# Substitutions in a minibinder against a DUF642 protein

The target is a DUF642 domain-containing protein from a Gammaproteobacteria bacterium, and the sequence used may be a single domain. Its site consists mainly of strands and loops, with a short helical stretch.

Target sequence: MITLPRWTQLMTAAAALMLNGSASAFVINGDFETTSHVLGEHNGIYLDQMNNGQWDVYDNVPGWYTSSGAGIEIQRNTVVTAHSTSRYVELDSHQSNSNSSMSQDLTLNAGHEYELQFWYRPRTSTPNDNGIFVYIDETSGSLLSNMVYSVNEQADSNTEWEMFTTVFTAAANNLTLSFSAFGLENSLGGFIDDISLSDVTSSDVPVPAPLLLMLAGALLARRRMAISD

Starting binder, 77 residues: MATKAEVRAALEEFFNLSGEILERLEDDPEAARKFREILNSKFTVEEIIDFLDRYEDLFDDEAREAAERLREAIENA

Predicted structure:
Amino acid sequence: MITLPRWTQLMTAAAALMLNGSASAFVINGDFETTSHVLGEHNGIYLDQMNNGQWDVYDNVPGWYTSSGAGIEIQRNTVVTAHSTSRYVELDSHQSNSNSSMSQDLTLNAGHEYELQFWYRPRTSTPNDNGIFVYIDETSGSLLSNMVYSVNEQADSNTEWEMFTTVFTAAANNLTLSFSAFGLENSLGGFIDDISLSDVTSSDVPVPAPLLLMLAGALLARRRMAISD
Amino acid sequence: MATKAEVRAALEEFFNLSGEILERLEDDPEAARKFREILNSKFTVEEIIDFLDRYEDLFDDEAREAAERLREAIENA
């Protein structure tokens, strides 16, 4: 009896299907392309009137509020091309407290597993200049039940947008997702785009009996063909 | 009693010193490797406390003071 990797393809396909079937709108405006008529605090640019190559700092944009620091810097293909469409965020934004945090309050299903995905690109080659913390915690609860994720890379000539992913179990229905710049506070930092959250709650889906019989039958057929030769 | 915001501020203060911390860890490759894993991966507050318990003595005074504030914030949360 040979245990070859054919089943790993079936299990891999099933995992891929669950991931693909779980795309959802739990995160609002994760690509930062939804705009509003909000006035930028640094350059006086209304978010819905931002031209390619411009940037500004906002206390609130659709889906996101500033939870600390100077504010959310939206860039429109300013320093780099956005990962999707044209807009992305730099949380080491501007002014003297430029390391900023943005947050979104989420309504999730307690006990479910979620996959957070975001795209990240370091801006500078300076050590400790592009750091991003990601916090997922109870909106009104303690940090002890939560998860922290950190990214701190340096740019070079090969730098591209990189996808990061992590899985967590929702401890409550009301959680807050936060992204926070850390490192050198110099108005230059890592970029974030295309934040998404998917319900990836796996179940122990038993292999249906017909599938098990089919696999067993295939293995037996292979042995019989070898003998008949 | 530490709030969620106080724990986050202590984390950010400590990680803002990551460059200096890595320089102090250069003579302890296991400590440096573990800290680099924390800097670029998912971790829990328990994991950061375990790291501090083992390696805080290698830090300079500024990083040690930040580490102690972080431990206190986590333990009082």

Helix 1 of the binder lies against target residues F133, Y135, D137 and F182. The end of helix 2 and the following loop form backbone hydrogen bonds with target V148 and S150. All structures and effects come from computation, not from experiment. Each design is made from the running best and compared with it, and every substitution is in the binder.

## S18->T

S18->T, in helix 1, has no appreciable predicted effect. Serine hydrogen-bonds to target N128, whereas threonine keeps the hydroxyl but makes no lasting contact. That bond appears dispensable, and the starting binder remains the running best.

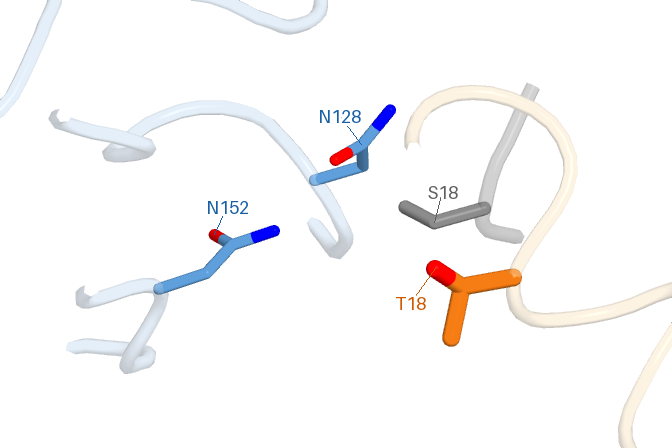
S18->T near target N128 and N152, with the old side chain gray, the new one orange and target residues blue. Dashes in these pictures mark polar contacts in a single prediction; the discussion ignores those that don't recur across predictions.

## I38->L + S41->P + K42->R

This design, with I38->L in helix 2 and S41->P + K42->R in the next loop, underperforms in silico. Originally, I38 and S41 bond through their backbones to target S150, while K42 rests against target M147 and Y149. The variant cannot be placed reliably. Proline lacks an amide hydrogen and could disrupt backbone pairing, but its effect is not isolated.

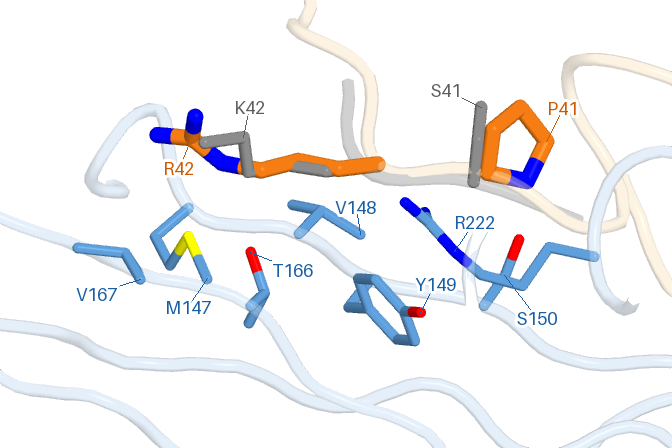
S41->P and K42->R near target M147, V148, Y149 and S150.

## L39->W + S41->M + F43->V

For L39->W + S41->M + F43->V, spanning the end of helix 2 and the loop, the predicted effect is strongly negative. The original residues all make backbone bonds to target V148 or S150, and F43 also lies against target F133 and V148. No dependable pose emerges, so added bulk at 39 and 41 cannot be distinguished from loss of the ring at 43.

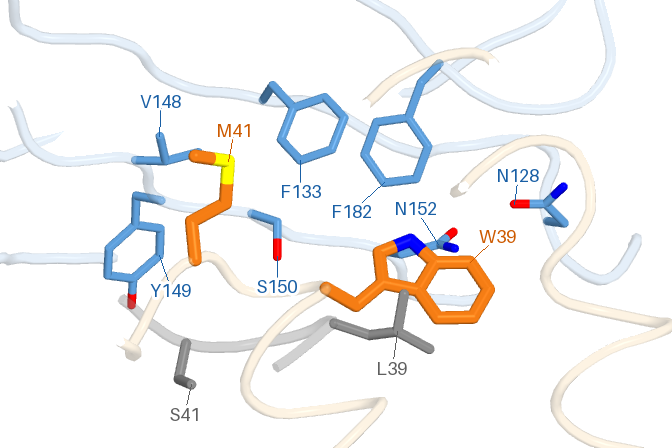
L39->W and S41->M, laid onto the earlier design's pose, near target F133, S150 and F182.

## K42->R

On its own, the loop substitution K42->R is neutral in silico. Arginine retains the charge but loses lysine's contacts with target M147, Y149 and the V167 backbone, and binder V7 leaves target L143. The contacts do not explain why these losses cost so little.

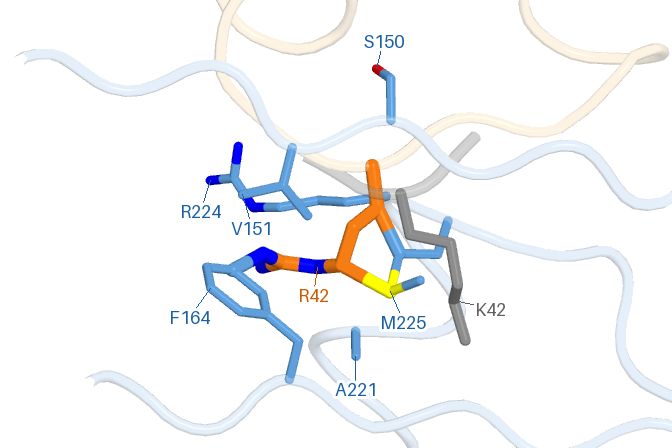
K42->R, with the old binder laid onto the new pose, near target S150, V151 and F164.

## L39->G

Removing a helix 2 side chain with L39->G leaves the prediction about the same. Glycine preserves the backbone hydrogen bond to target S150, which needs no side chain. Binder V7 again loses target L143, without evident penalty.

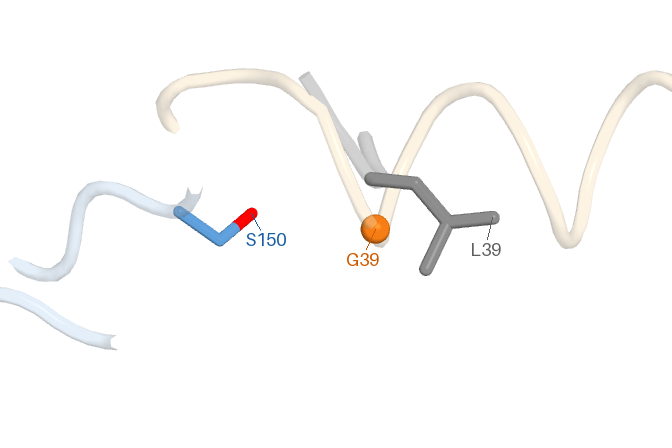
L39->G beside target S150.

## I74->T

I74->T, in helix 4, makes little computed difference. Neither residue holds a steady target contact. Elsewhere, binder K4 and V7 gain contact with target L144, K4 bonds to the target S142 backbone, and V7 leaves target L143, a rearrangement with no net benefit.

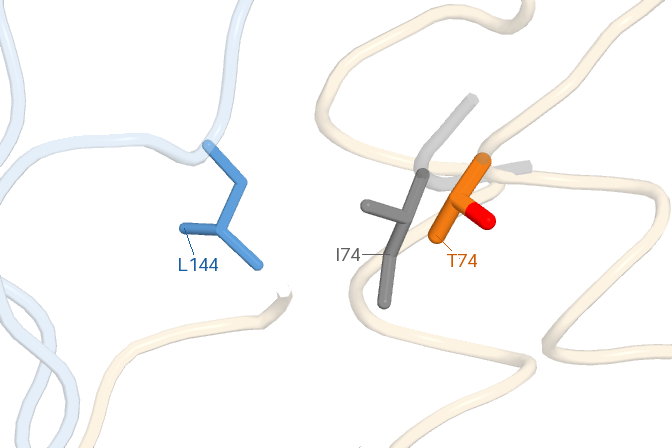
I74->T near target L144.

## L39->S

With L39->S in helix 2, the design performs on a par with the running best in silico. The backbone bond to target S150 survives, as it does with glycine. In this setting, the leucine side chain seems to contribute little.

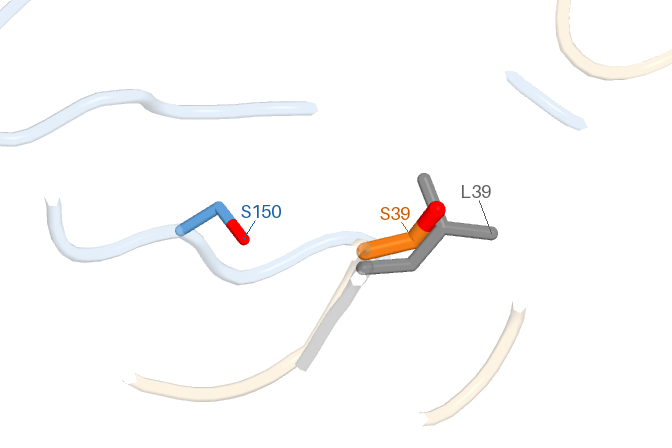
L39->S beside target S150.

## S18->R

The predicted effect of S18->R, in helix 1, is negligible. Arginine keeps the hydrogen bond to target N128, and its longer chain settles against N128 and N152. However, binder N16 loses its bonds to target N128 and G183, and binder S41 loses its backbone pairing with target S150. Gains and losses plausibly cancel.

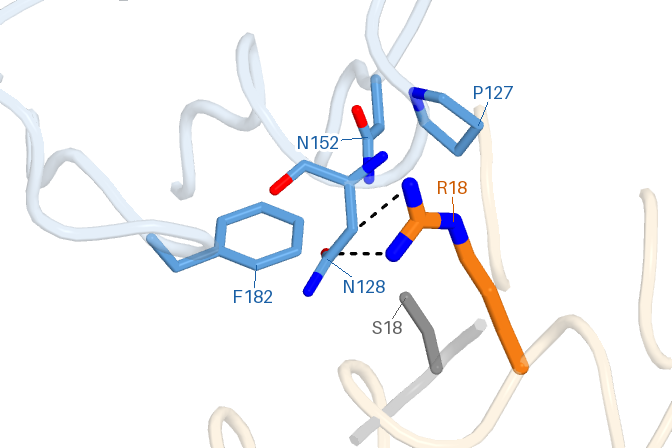
S18->R among target P127, N128, N152 and F182.

## R8->P

R8->P, in helix 1, underperforms in silico. Arginine lies against target Y135 and forms a salt bridge with target D137, while the proline variant has no reliable placement. Proline removes the charge and tends to distort helices, and either could account for the decline.

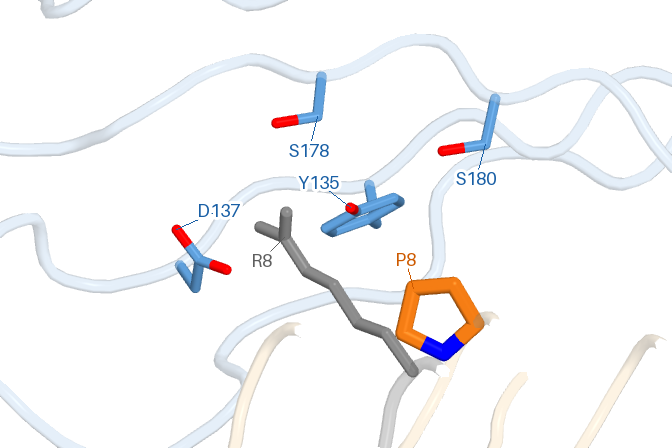
R8->P near target Y135, D137, S178 and S180.

## F15->W

Enlarging a helix 1 ring through F15->W is predicted to change little. Tryptophan meets target F133 and F182 just as phenylalanine does. This aromatic patch apparently accepts either ring without rewarding the larger one, and the starting binder is still the running best.

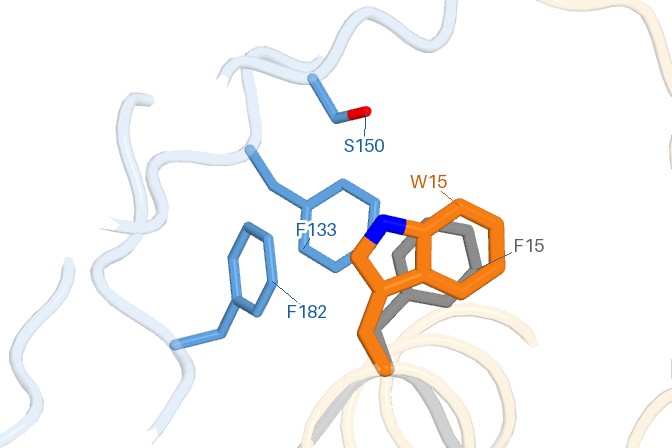
F15->W near target F133, S150 and F182.

## V45->F

V45->F, in helix 3, outperforms the starting binder in silico. Valine only grazes target L144. Phenylalanine reaches across target L144, S145, N146 and V148, and its backbone pairs with N146. Binder L39 also gains a backbone bond to target N152, although K42 loses its bond to target V167.

The larger side chain probably covers nonpolar surface that valine leaves exposed. This design becomes the running best.

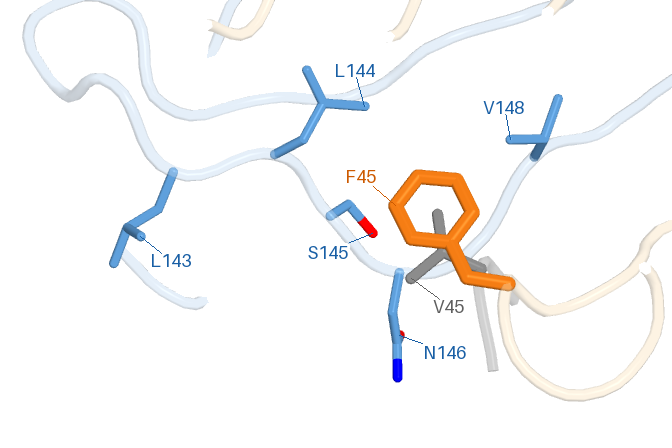
V45->F beside target L143, L144, S145, N146 and V148.

## F43->V

The loop substitution F43->V has a negative predicted effect. Valine retains the backbone pairing with target V148 but gives up the ring's packing against target F133 and V148. Binder F45 also loses V148, and L39 and S41 lose bonds to target N152 and S150. The ring likely both fills a hydrophobic space and steadies its neighbours, so F43 stays.

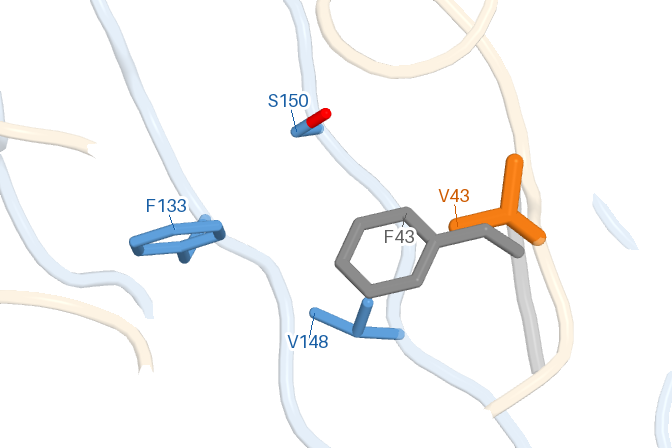
F43->V near target F133, V148 and S150.

## F15->W + N40->Y + F43->Y

Combining F15->W in helix 1 with N40->Y + F43->Y in the loop gives a design that underperforms in silico. W15 keeps the aromatic contacts. Y40 exchanges asparagine's contacts with target N152 for a backbone bond to target Y149, and Y43 holds target V148 but loses F133. Backbone bonds from binder I38, L39 and S41 also disappear.

Because F15->W was neutral earlier, the loop substitutions are the likelier cause, though neither is tested alone.

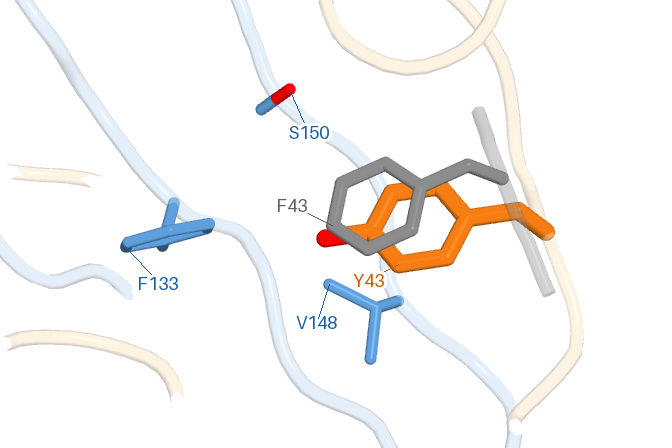
F43->Y near target F133, V148 and S150.

## I38->F

For I38->F, in helix 2, the predicted effect is strongly positive. Both residues contact the target only through a backbone bond to S150. The gains lie elsewhere: binder L11 reaches target V148, and the backbones of binder F15 and N40 bond to target N128 and S150, respectively.

The ring may alter packing within the binder and so seat the interface better, but the contacts do not establish this. The running best now carries V45->F + I38->F.

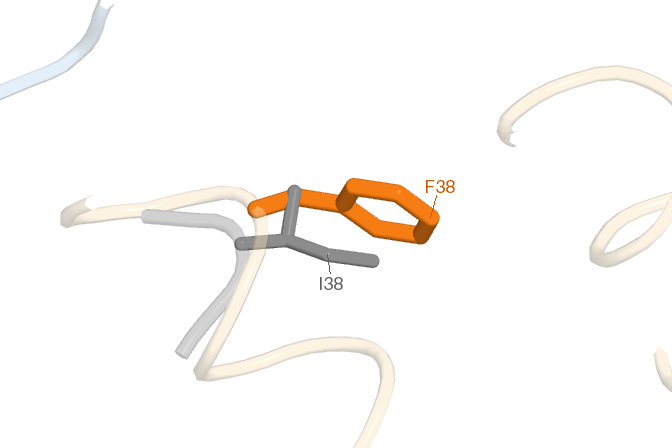
I38->F, with no target residue close enough to be drawn.

## D27->G

D27->G leaves computed performance essentially unchanged. Neither residue at this loop position engages the target, which may explain the tolerance. Binder N40 loses packing against target N152 and K42 loses a bond to target V167, at no apparent cost.

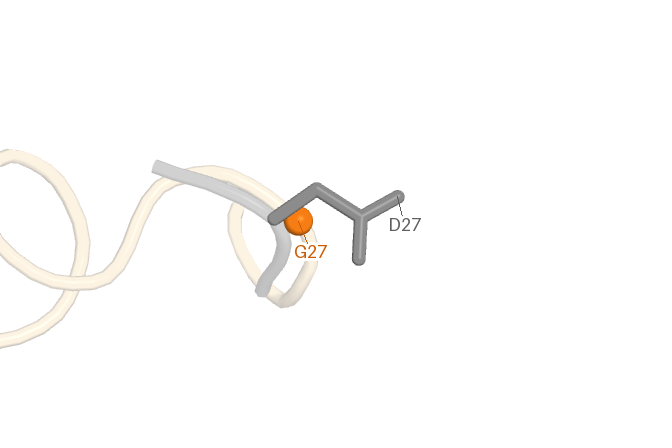
D27->G, with no target residue close enough to be drawn.

## R8->L + L39->Q + F43->L

In silico, R8->L + L39->Q + F43->L underperforms by a wide margin, and no trustworthy pose is found. The substitutions remove the helix 1 charge that pairs with target D137, the helix 2 leucine now lying against target F182, and the loop ring that meets target F133. The result agrees with earlier losses at positions 8 and 43, but the individual contributions are unknown.

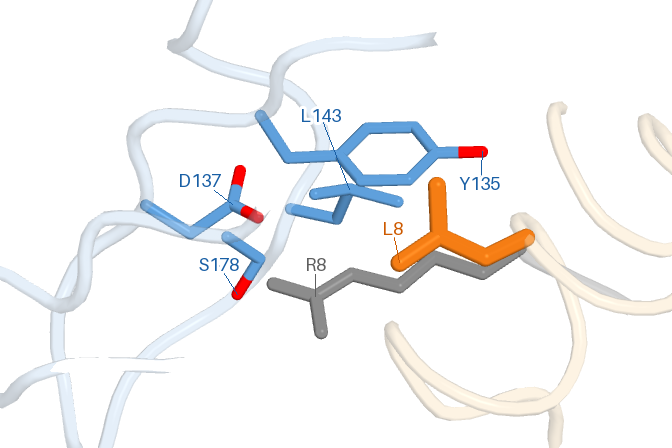
R8->L, laid onto the earlier design's pose, near target Y135, D137 and L143.

## E46->D

Shortening a helix 3 side chain with E46->D is neutral in the prediction. The charge is conserved and neither residue makes a persistent target contact, so the running best is retained.

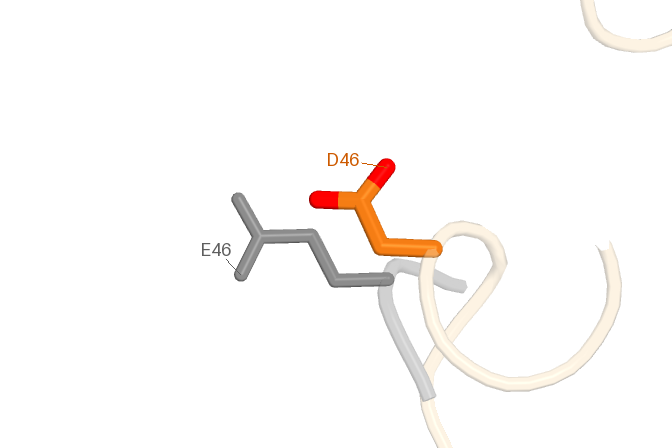
E46->D, with no target residue close enough to be drawn.

## E12->R + S41->G + E65->A

E12->R + S41->G + E65->A outperforms the running best in silico. In helix 1, E12 lies against target F133 and bonds to target Y135 and S180. R12 instead bonds to target S68, S101, S180 and the backbones of N99 and A181, and rests against N99 and F182. Its guanidinium group is a versatile hydrogen-bond donor, well suited to these hydroxyls and carbonyls.

In the loop, G41 keeps serine's backbone bonds to target S150, while position 65 in helix 4 has no steady target contact before or after. Binder K4 gains a salt bridge with target D137, and L11 loses target V148. R12 is the most plausible source of the gain, but it is not isolated, and all three substitutions are carried forward.

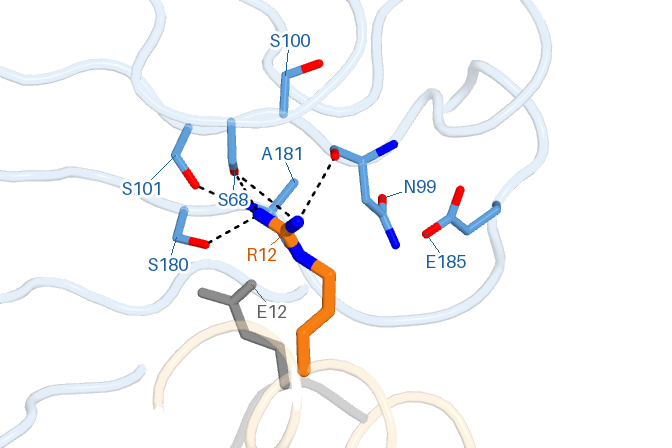
E12->R among target S68, N99, S101, S180 and A181.

## What the target wants from a binder

The best design overall carries E12->R + I38->F + S41->G + V45->F + E65->A. It far outperforms the start in silico, with a confidently modelled interface.

Final binder: MATKAEVRAALREFFNLSGEILERLEDDPEAARKFREFLNGKFTFEEIIDFLDRYEDLFDDEARAAAERLREAIENA

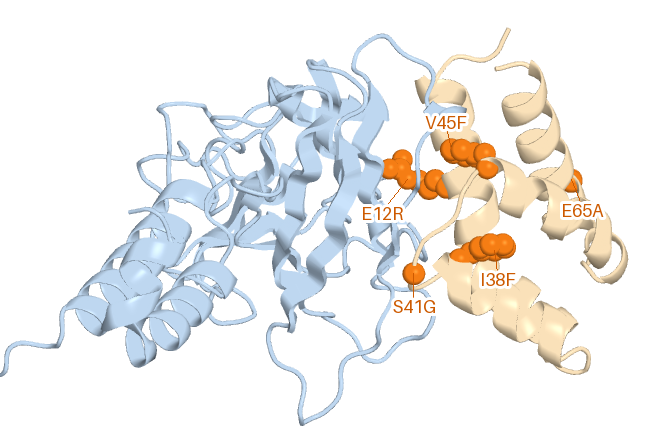
The final complex, with the target pale blue, the binder pale orange and side chains that differ from the start as orange spheres.

The predictions favor phenylalanine at binder position 43, against target F133 and V148, and at 45, against target L143, L144 and V148. They strongly favor it at 38, apparently for an indirect reason. Binder position 15 accepts either tested aromatic against target F133 and F182.

Along helix 1, the best model places K4 and R8 at target D137, and R12 in the serine-rich polar patch, although R12 is supported only in combination. Binder residues 38 to 43 supply backbone bonds to target V148, S150 and N152, and small side chains are compatible with this at 39 and 41.

The predictions argue against proline at binder position 8, valine at 43 and, less specifically, replacing several residues of the 38 to 43 segment at once. The substitutions tested singly at 18, 27, 42, 46 and 74 offer no computed advantage.